# Mutating an antibody Fv against flagellar protein FlgN

The target is flagellar protein FlgN from Planctomycetota: MTASAKNKLAPMTQGVEALARLLDQLIARHEALHTVIADKLESMRRSDVPAMLEASAREAAMTDEILKLDQQRAAVATDLATRMQWPANVTVRIRALAARLEPAAAKKLIDRADVLREKMLAVARANRVVELVCKQMLQHMKAVFADLVHPDDSNRTYSAGGGVERPAGPQVFNTVV

The starting Fv, with its heavy chain (HC) and light chain (LC) each numbered sequentially, is: VH: EVQLVESGGGLVQPGGSLRLSCAASEFTSPYSYMSWVRQAPGKGLEWVSVISFLGFTSYADSVKGRFTISRDSSKNTLYLQMNSLRAEDTAVYYCARAVGRNAFHYWGQGTLVTVSS VL: DIQMTQPPSPLFASVGDRVTITCRASQSIGNILAWYQQKPGKAPKLLIYKASSLRSGVPSRFSGSGSETEFTLTISSLQPDDFATYYCQQYYLPPYTFGQGTKVEIK

In silico complex, binder last:
């Protein structure tokens, strides 16, 4: 290997290692977020409002951390694309980057991207369950309020359902993989 | 709000050297592409150099081999080392910043470099 | 290298005129084109990125259009503050070249 070829490989290797580290961190954070959402769901089922609020605060902090890690991931991916002389209008996807890397480096990134996708889907499923439980709690509270204010109007339901908002919660991380 | 302040310009003889600095007074994102853009008196804008987040550099042909762009990650400061200066390097040198591969959203006010025999 | 070509300077206009400035790329750059305004003694200001996206705080009388190799900056009704030099720049591939500039002057 010539000195020139060696110099060209070192920054590429550093970028691939940085991207792999960021993917590992994103995987770990999504696993932790899934646990926090599970804790939140349990507190909702037992109507423990202080625990629900605490879990929601932890969830928001973790979502912010995930956003920051994703910004770092995108920046590293963009630098790799710049080094490969990709035009600026090309969406930088991990599989497209991997297609231009040595097989071992490509596998390292693709395997991590696939695991991250699975973790993101698990978080999305947990969030849908929380959303459903929150809608059911709001419908119950609307029914109780109607009974307290107008007991004889119990057969007159509020126009409900469609306007139930999701609780303040994490945004699903949208990775171009 | 990001502000960019260039310094280090001045009068220098042909063949001389000069180092320009660009400091960000408030910087909230470390993921910037930083560039030097110059403008000779009465002339248009000329892109000079860029340094990426991971330190990849690129240069205009007119300065390649003579100019070196660098950054001090601890000080959030961009540098341009200019060697073997020529009269045609006389210009106002702007520091410019983009997030990723993007248009230059942030510009300094420029520093004048005069190369006079 | 991608060359960016603007019409000869100056372009003479009066307040209230519709002003159109063109920019041609020597190869296709998609929509990866920016427009800058520069006044004497001042740094350039970004007006438009991605050919047609208006930067926050830029007056709506400015608009951009075009793609691939042909691009246009339009000022729908020229104001006194708009007498300046306008540069296009491609940021598709390094070197990130500028057009020569088009100076808009009072007729």
């Amino acid at each position: 290997m010539t000195a020139s070829a060696k110099n060209k490989l070192a920054p590429m290797t550093q970028g691939v290692e940085a991207l792999a580290r960021l993917l590992d961190q994103l995987i770990a954070r999504h696993e932790a977020l899934h646990t926090v959402i599970a804790d939140k769901l349990e507190s909702m089922r037992r109507s423990d409002v202080p625990a629900m609020l605490e879990a929601s605060a932890r969830e928001a902090a973790m979502t912010d951390e995930i956003l920051k890690l994703d910004q770092q991931r995108a920046a590293v991916a963009t630098d790799l694309a710049t080094r490969m002389q990709w035009p600026a209008n090309v969406t930088v996807r991990i599989r497209a980057l991997a297609a231009r890397l040595e097989p071992a480096a490509a596998k390292k990134l693709i395997d991590r991207a696939d695991v991250l996708r699975e973790k993101m889907l698990a978080v999305a499923r947990a969030n849908r369950v929380v959303e459903l439980v929150c809608k059911q709690m709001l419908q119950h509270m609307k029914a109780v309020f109607a009974d307290l204010v107008h007991p004889d109007d119990s057969n007159r339901t509020y126009s409900a359902g469609g306007g139930v908002e999701r609780p303040a919660g994490p945004q699903v991380f949208n990775t171009v993989v | 709000e990001v502000q960019l302040v260039e310094s280090g310009g001045g009068l220098v003889q042909p063949g001389g050297s000069l180092r320009l600095s660009c400091a960000a007074s408030e910087f909230t994102s470390p993921y910037s592409y930083m560039s030097w853009v110059r403008q000779a008196p009465g002339k248009g804008l000329e892109w000079v150099s860029v340094i990426s987040f991971l330190g990849f550099t690129s240069y205009a042909d007119s300065v390649k081999g003579r100019f070196t762009i660098s950054r001090d990650s601890s000080k959030n400061t961009l540098y341009l080392q200019m060697n073997s200066l020529r009269a045609e390097d006389t210009a106002v040198y702007y520091c410019a910043r983009a997030v990723g591969r993007n248009a230059f959203h942030y510009w300094g006010q420029g520093t004048l470099v005069t190369v006079s025999s | 290298d991608i060359q960016m070509t603007q019409p000869p300077s100056p372009l003479f206009a009066s307040v209230g005129d519709r002003v159109t400035i063109t920019c041609r790329a020597s190869q296709s750059i998609g929509n990866i084109l920016a427009w800058y305004q520069q006044k004497p003694g001042k740094a350039p200001k970004l007006l438009i990125y991605k050919a047609s996206s208006l930067r926050s705080g830029v007056p709506s009388r400015f608009s951009g259009s075009g793609s691939e190799t042909e691009f246009t900056l339009t000022i729908s009704s020229l104001q006194p503050d708009d007498f300046a030099t306008y540069y296009c720049q491609q940021y598709y591939l390094p070197p990130y070249t500028f057009g020569q500039g088009t100076k808009v002057e009072i007729k």

All structures and binding outcomes here are computed predictions, not measurements.

## 1. LC G30S

For LC G30S, the predicted change in binding is essentially none. The CDR-L1 glycine only grazes target N89, whereas serine rests against it. Elsewhere, HC R101 gains a hydrogen bond to the target V90 backbone, and HC Y31 shifts from target Q72 toward Q71. These adjustments bring no clear benefit, and glycine stays.

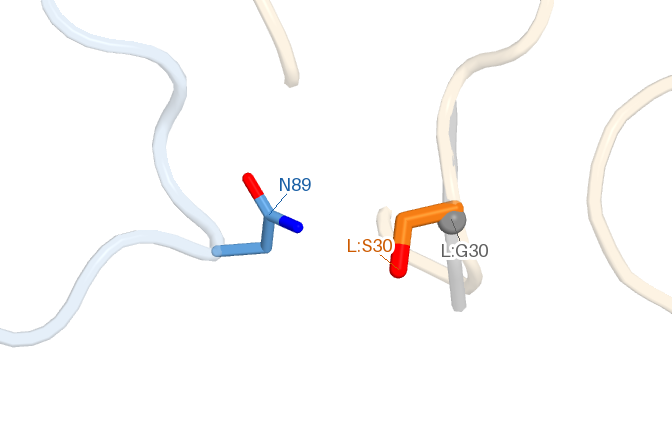
LC G30S beside target N89, with the old side chain gray, the new one orange and target residues blue. Here and below, any dashes link polar atoms that lie close in one sampled model; the text follows the consensus of the predictions, so the two can differ.

## 2. HC R101G

Bearing HC R101G, the binder is predicted to bind less strongly. This CDR-H3 arginine lies against target T78 and A88 and hydrogen-bonds to the backbone of target W86 and P87, bridging a helix and the following loop. Glycine has no side chain to span that gap, and the variant cannot be placed reliably on the target.

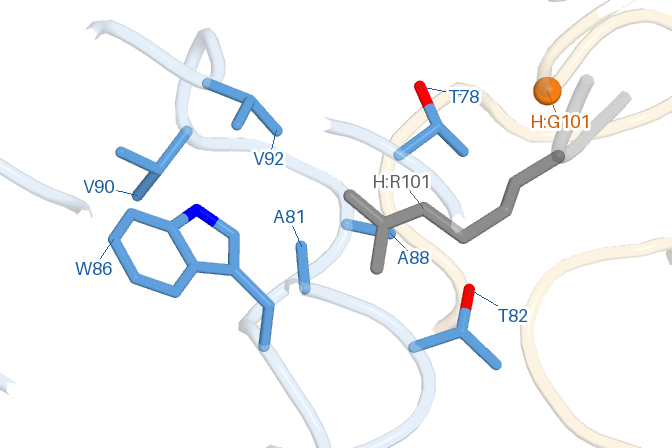
HC R101G among target T78, T82, W86 and A88.

## 3. HC R101Y

If you make HC R101Y, predicted binding goes down, and the binding geometry becomes uncertain. Tyrosine offers bulk, but its rigid ring and lone hydroxyl probably cannot reproduce arginine's hydrogen bonds to the target loop.

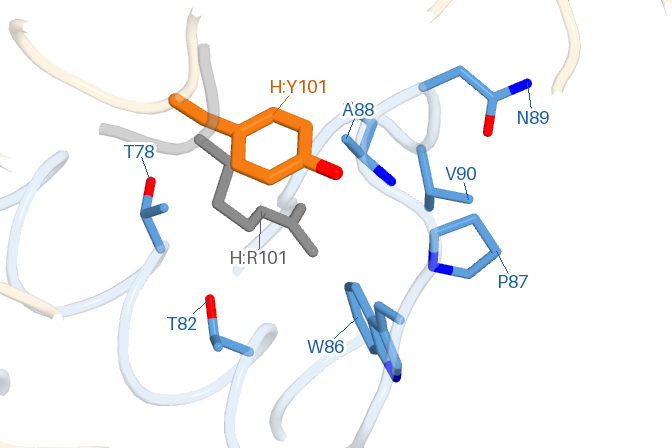
HC R101Y laid onto the earlier design's pose, near target T78, W86, P87 and A88.

## 4. LC I32A

The LC I32A variant should bind less tightly than the best design so far, still the starting Fv. The CDR-L1 isoleucine leans against target N89. Alanine is probably too short to support that part of the loop, although the model settles on no dependable arrangement to show this.

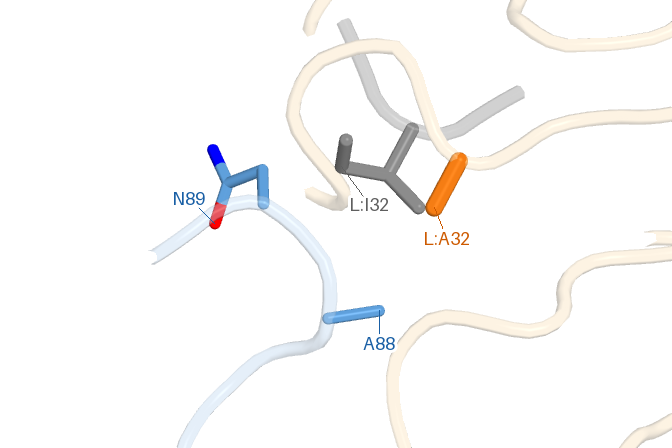
LC I32A beside target A88 and N89.

## 5. HC Y31I

For HC Y31I, the predicted change in binding is a decrease. The CDR-H1 tyrosine covers target Q72 and A75 and hydrogen-bonds to Q72. Isoleucine has neither a flat ring nor a polar tip, and either loss could matter. The variant's position on the target is unresolved.

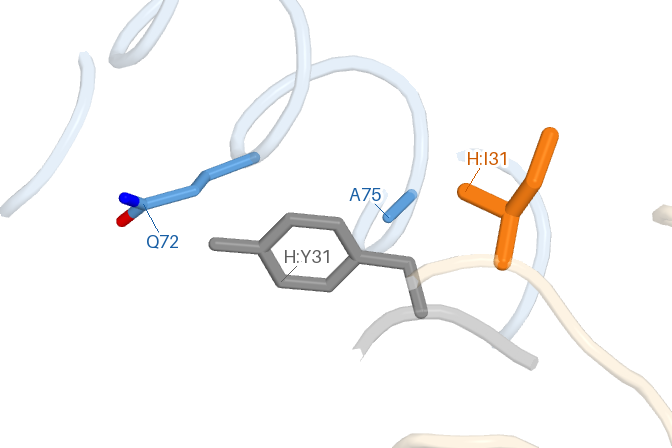
HC Y31I beside target Q72 and A75.

## 6. HC F56Y

With HC F56Y, the binder is expected to bind with about the same strength. The CDR-H2 phenylalanine lies against target R83, and tyrosine keeps that contact while also reaching target T82. HC R101 gains a hydrogen bond to the target V90 backbone, but HC Y31 loses its packing with target Q72 and HC F53 with target V76. The hydroxyl seems tolerated without helping, so phenylalanine stays.

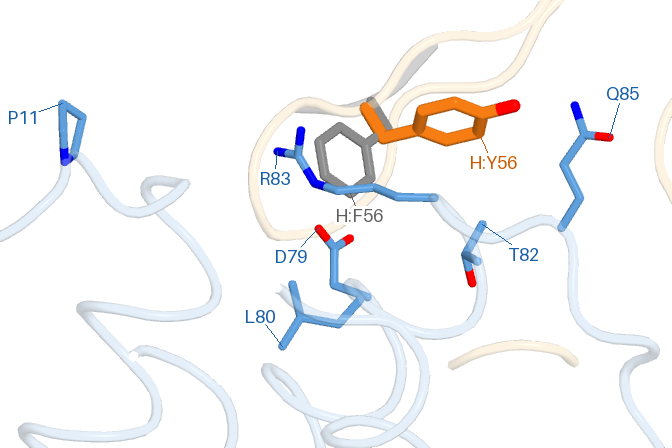
HC F56Y among target D79, L80, T82 and R83.

## 7. HC R101Q

Make HC R101Q, and computed binding drops, with no trustworthy model of the complex. Glutamine can donate hydrogen bonds, but it is shorter than arginine and uncharged. Polarity alone appears insufficient to hold the backbone of target W86 and P87.

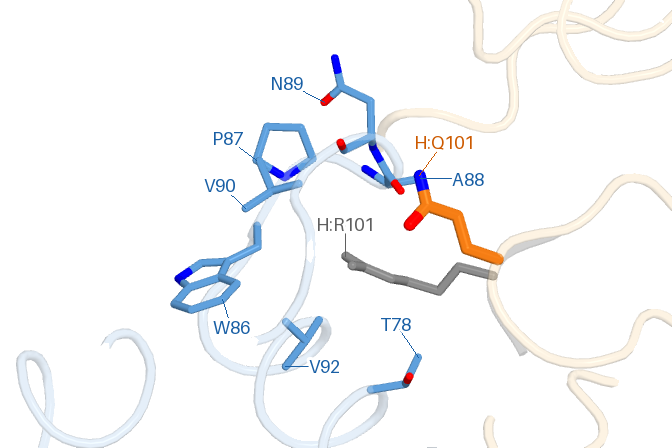
HC R101Q laid onto the earlier design's pose, near target T78, W86, P87 and A88.

## 8. LC L93R

The LC L93R variant should bind more weakly than the best design so far. The CDR-L3 leucine meets the ring of target P87, a natural nonpolar pairing. Arginine brings a charge that may be costly to bury there, and its placement cannot be established.

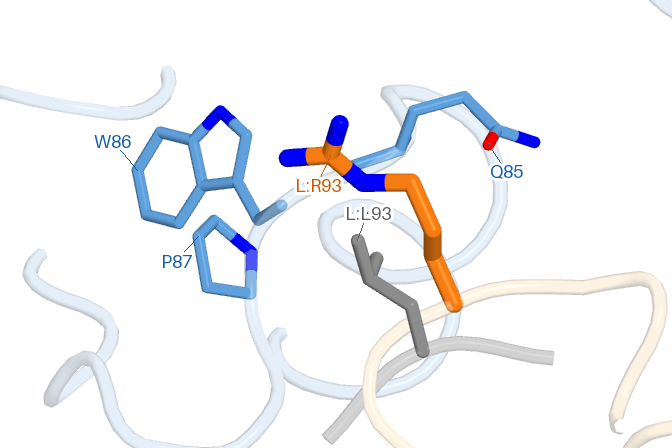
LC L93R beside target Q85, W86 and P87.

## 9. HC R101E

For HC R101E, the computed effect on binding is a decrease, and the docking is unreliable. Backbone carbonyls, arginine's likely partners in the target loop, need hydrogen-bond donors. Negatively charged glutamate supplies acceptors instead. The starting Fv remains the best design so far.

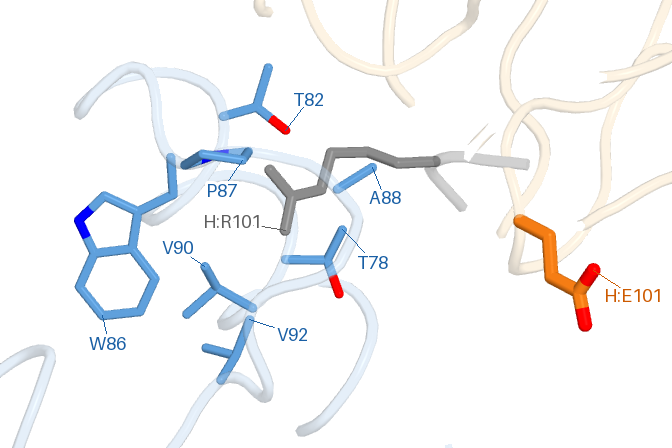
HC R101E laid onto the earlier design's pose, near target T78, W86, P87 and A88.

## 10. LC Y92S

Carrying LC Y92S, the binder is predicted to hold the target less strongly. The CDR-L3 tyrosine sits against target P87 and N89, while its backbone hydrogen-bonds to that of target A88. Serine could in principle keep this bond, so the missing ring is the likelier problem, though the modelled complex is too uncertain to confirm it.

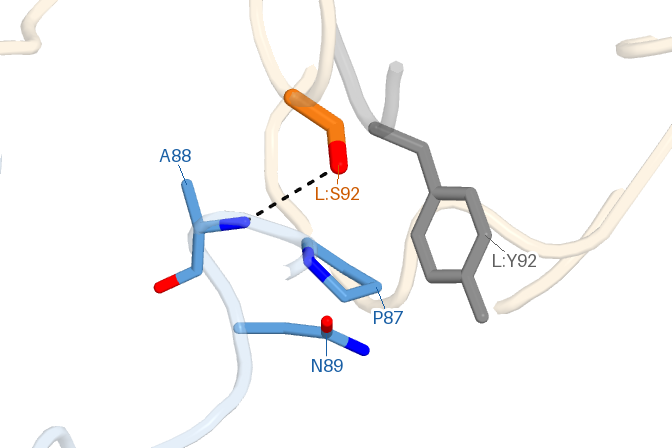
LC Y92S beside target P87, A88 and N89.

## 11. HC G100Q

If you make HC G100Q, predicted binding goes up. The CDR-H3 glycine has no lasting contact with the target. Glutamine reaches the helix, fitting against target A75 and T78 and hydrogen-bonding to the A75 backbone. Filling this space with a polar-tipped side chain apparently outweighs the lost contact between HC F53 and target V76. The mutation is carried forward.

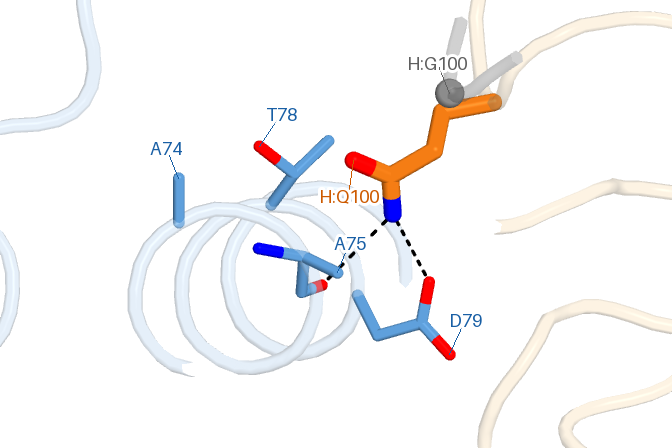
HC G100Q beside target A74, A75, T78 and D79.

## 12. HC R101Y with HC Q100 in place

The HC R101Y variant should bind far less tightly than the best design so far. In this background, arginine contacts target T78 and A88 and hydrogen-bonds to the backbone of target W86, P87 and V90. Tyrosine again yields no credible binding geometry, suggesting that the neighbouring glutamine cannot make up for losing arginine.

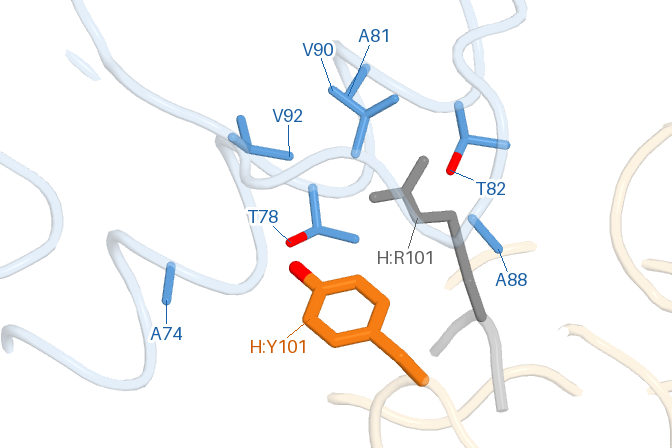
HC R101Y laid onto the earlier design's pose, near target T78, T82, A88 and V90.

## 13. HC F56L

For HC F56L, the predicted change in binding is a large decrease. The phenylalanine now nestles among target P11, D79, L80 and R83, while the leucine variant cannot be positioned with confidence. Since tyrosine is tolerated in the starting design, this site probably needs a broad, flat ring more than hydrophobicity alone.

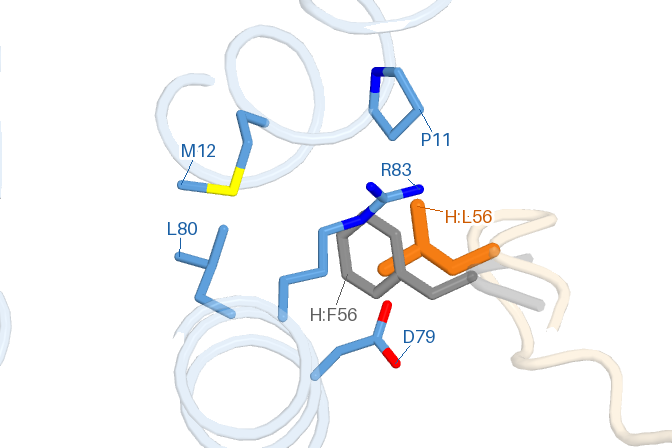
HC F56L among target P11, M12, D79, L80 and R83.

## 14. LC P94I

Bearing LC P94I, the binder is predicted to bind more strongly. The CDR-L3 proline makes no consistent target contact, and isoleucine merely brushes target T82. HC F56 moves toward target T82 and away from P11 and D79, while HC R101 trades packing with target T78 for a hydrogen bond to T82.

These contacts do not clearly explain the gain, though removing proline may let the loop settle differently. The mutation joins HC G100Q in the best design so far.

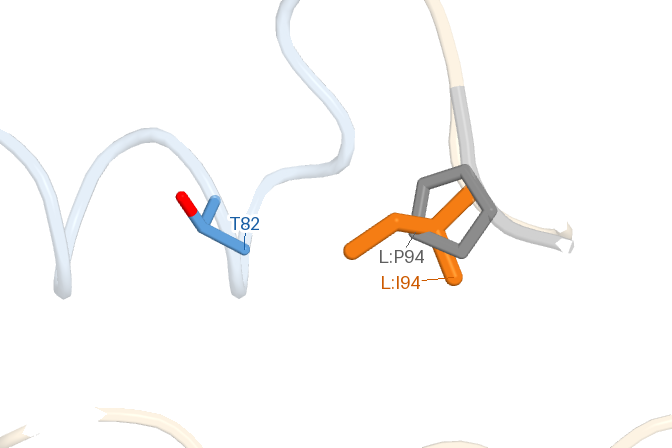
LC P94I beside target T82.

## 15. HC S58F

Make HC S58F, and computed binding rises. The CDR-H2 serine has no persistent contact, whereas phenylalanine lies against target T82 and R83. HC F56 leaves target T82 and engages P11, M12 and D79, while HC Q100 loses a hydrogen bond to target T78. The two rings appear to share the surface, covering more of it than one can. This mutation is also kept.

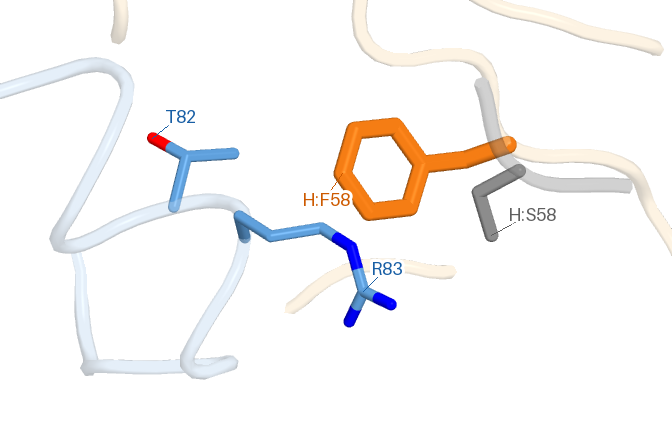
HC S58F beside target T82 and R83.

## 16. HC F56Q

The HC F56Q variant should bind much less tightly than the best design so far. Phenylalanine touches target P11, M12, D79, L80 and R83, but glutamine retains only R83. HC F58 also loses its packing with target R83, and HC R101 with target T82. HC Q100 swaps its hydrogen bond to the target A75 backbone for one to T78. A flexible amide seems a poor substitute for a ring on this partly nonpolar patch, so phenylalanine stays.

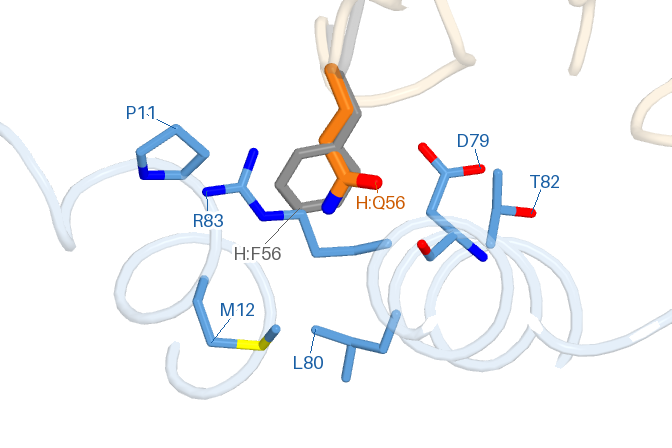
HC F56Q among target P11, M12, D79, L80 and R83.

## The resulting design

The best design overall combines HC G100Q, LC P94I and HC S58F: VH: EVQLVESGGGLVQPGGSLRLSCAASEFTSPYSYMSWVRQAPGKGLEWVSVISFLGFTFYADSVKGRFTISRDSSKNTLYLQMNSLRAEDTAVYYCARAVQRNAFHYWGQGTLVTVSS VL: DIQMTQPPSPLFASVGDRVTITCRASQSIGNILAWYQQKPGKAPKLLIYKASSLRSGVPSRFSGSGSETEFTLTISSLQPDDFATYYCQQYYLIPYTFGQGTKVEIK

It is predicted to bind far more strongly than the starting Fv, with moderate confidence in the modelled interface.

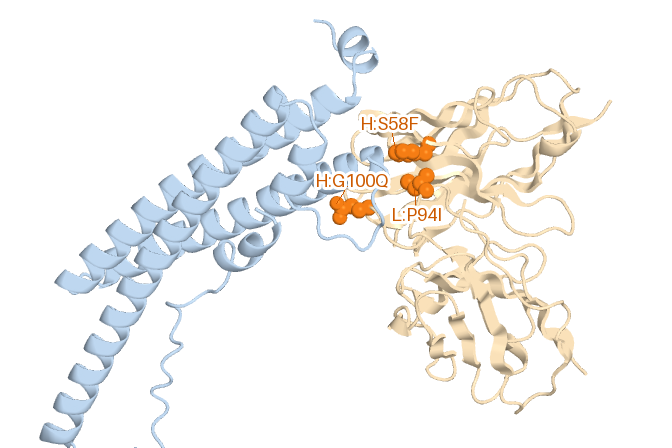
The whole final complex, with the target pale blue, the binder pale orange and side chains that differ from the start as orange spheres.

## What FlgN wants from a binder

Along the target helix, the predictions favor hydrogen bonding backed by close packing. Target D79 is a hub, bonding to HC Y33, HC S52 and the backbones of HC F53 and L54, although no variant tests these positions. Tyrosine at HC 31 and glutamine at HC 100 cover the helix around target A75. Around target R83, the models favor aromatic rings at HC 56 and HC 58.

At the target loop from W86 to N89, they favor arginine at HC 101, probably for its reach and its ability to donate hydrogen bonds to backbone. Isoleucine at LC 32, tyrosine at LC 92 and leucine at LC 93 supply the surrounding packing. Isoleucine is preferred to proline at LC 94, for less clear reasons.

The predictions argue against replacing HC R101, removing the rings at HC 31, HC 56 or LC 92, shrinking LC I32, or putting arginine at LC 93. They favor keeping these contacts and building from nearby positions that do not yet engage the target.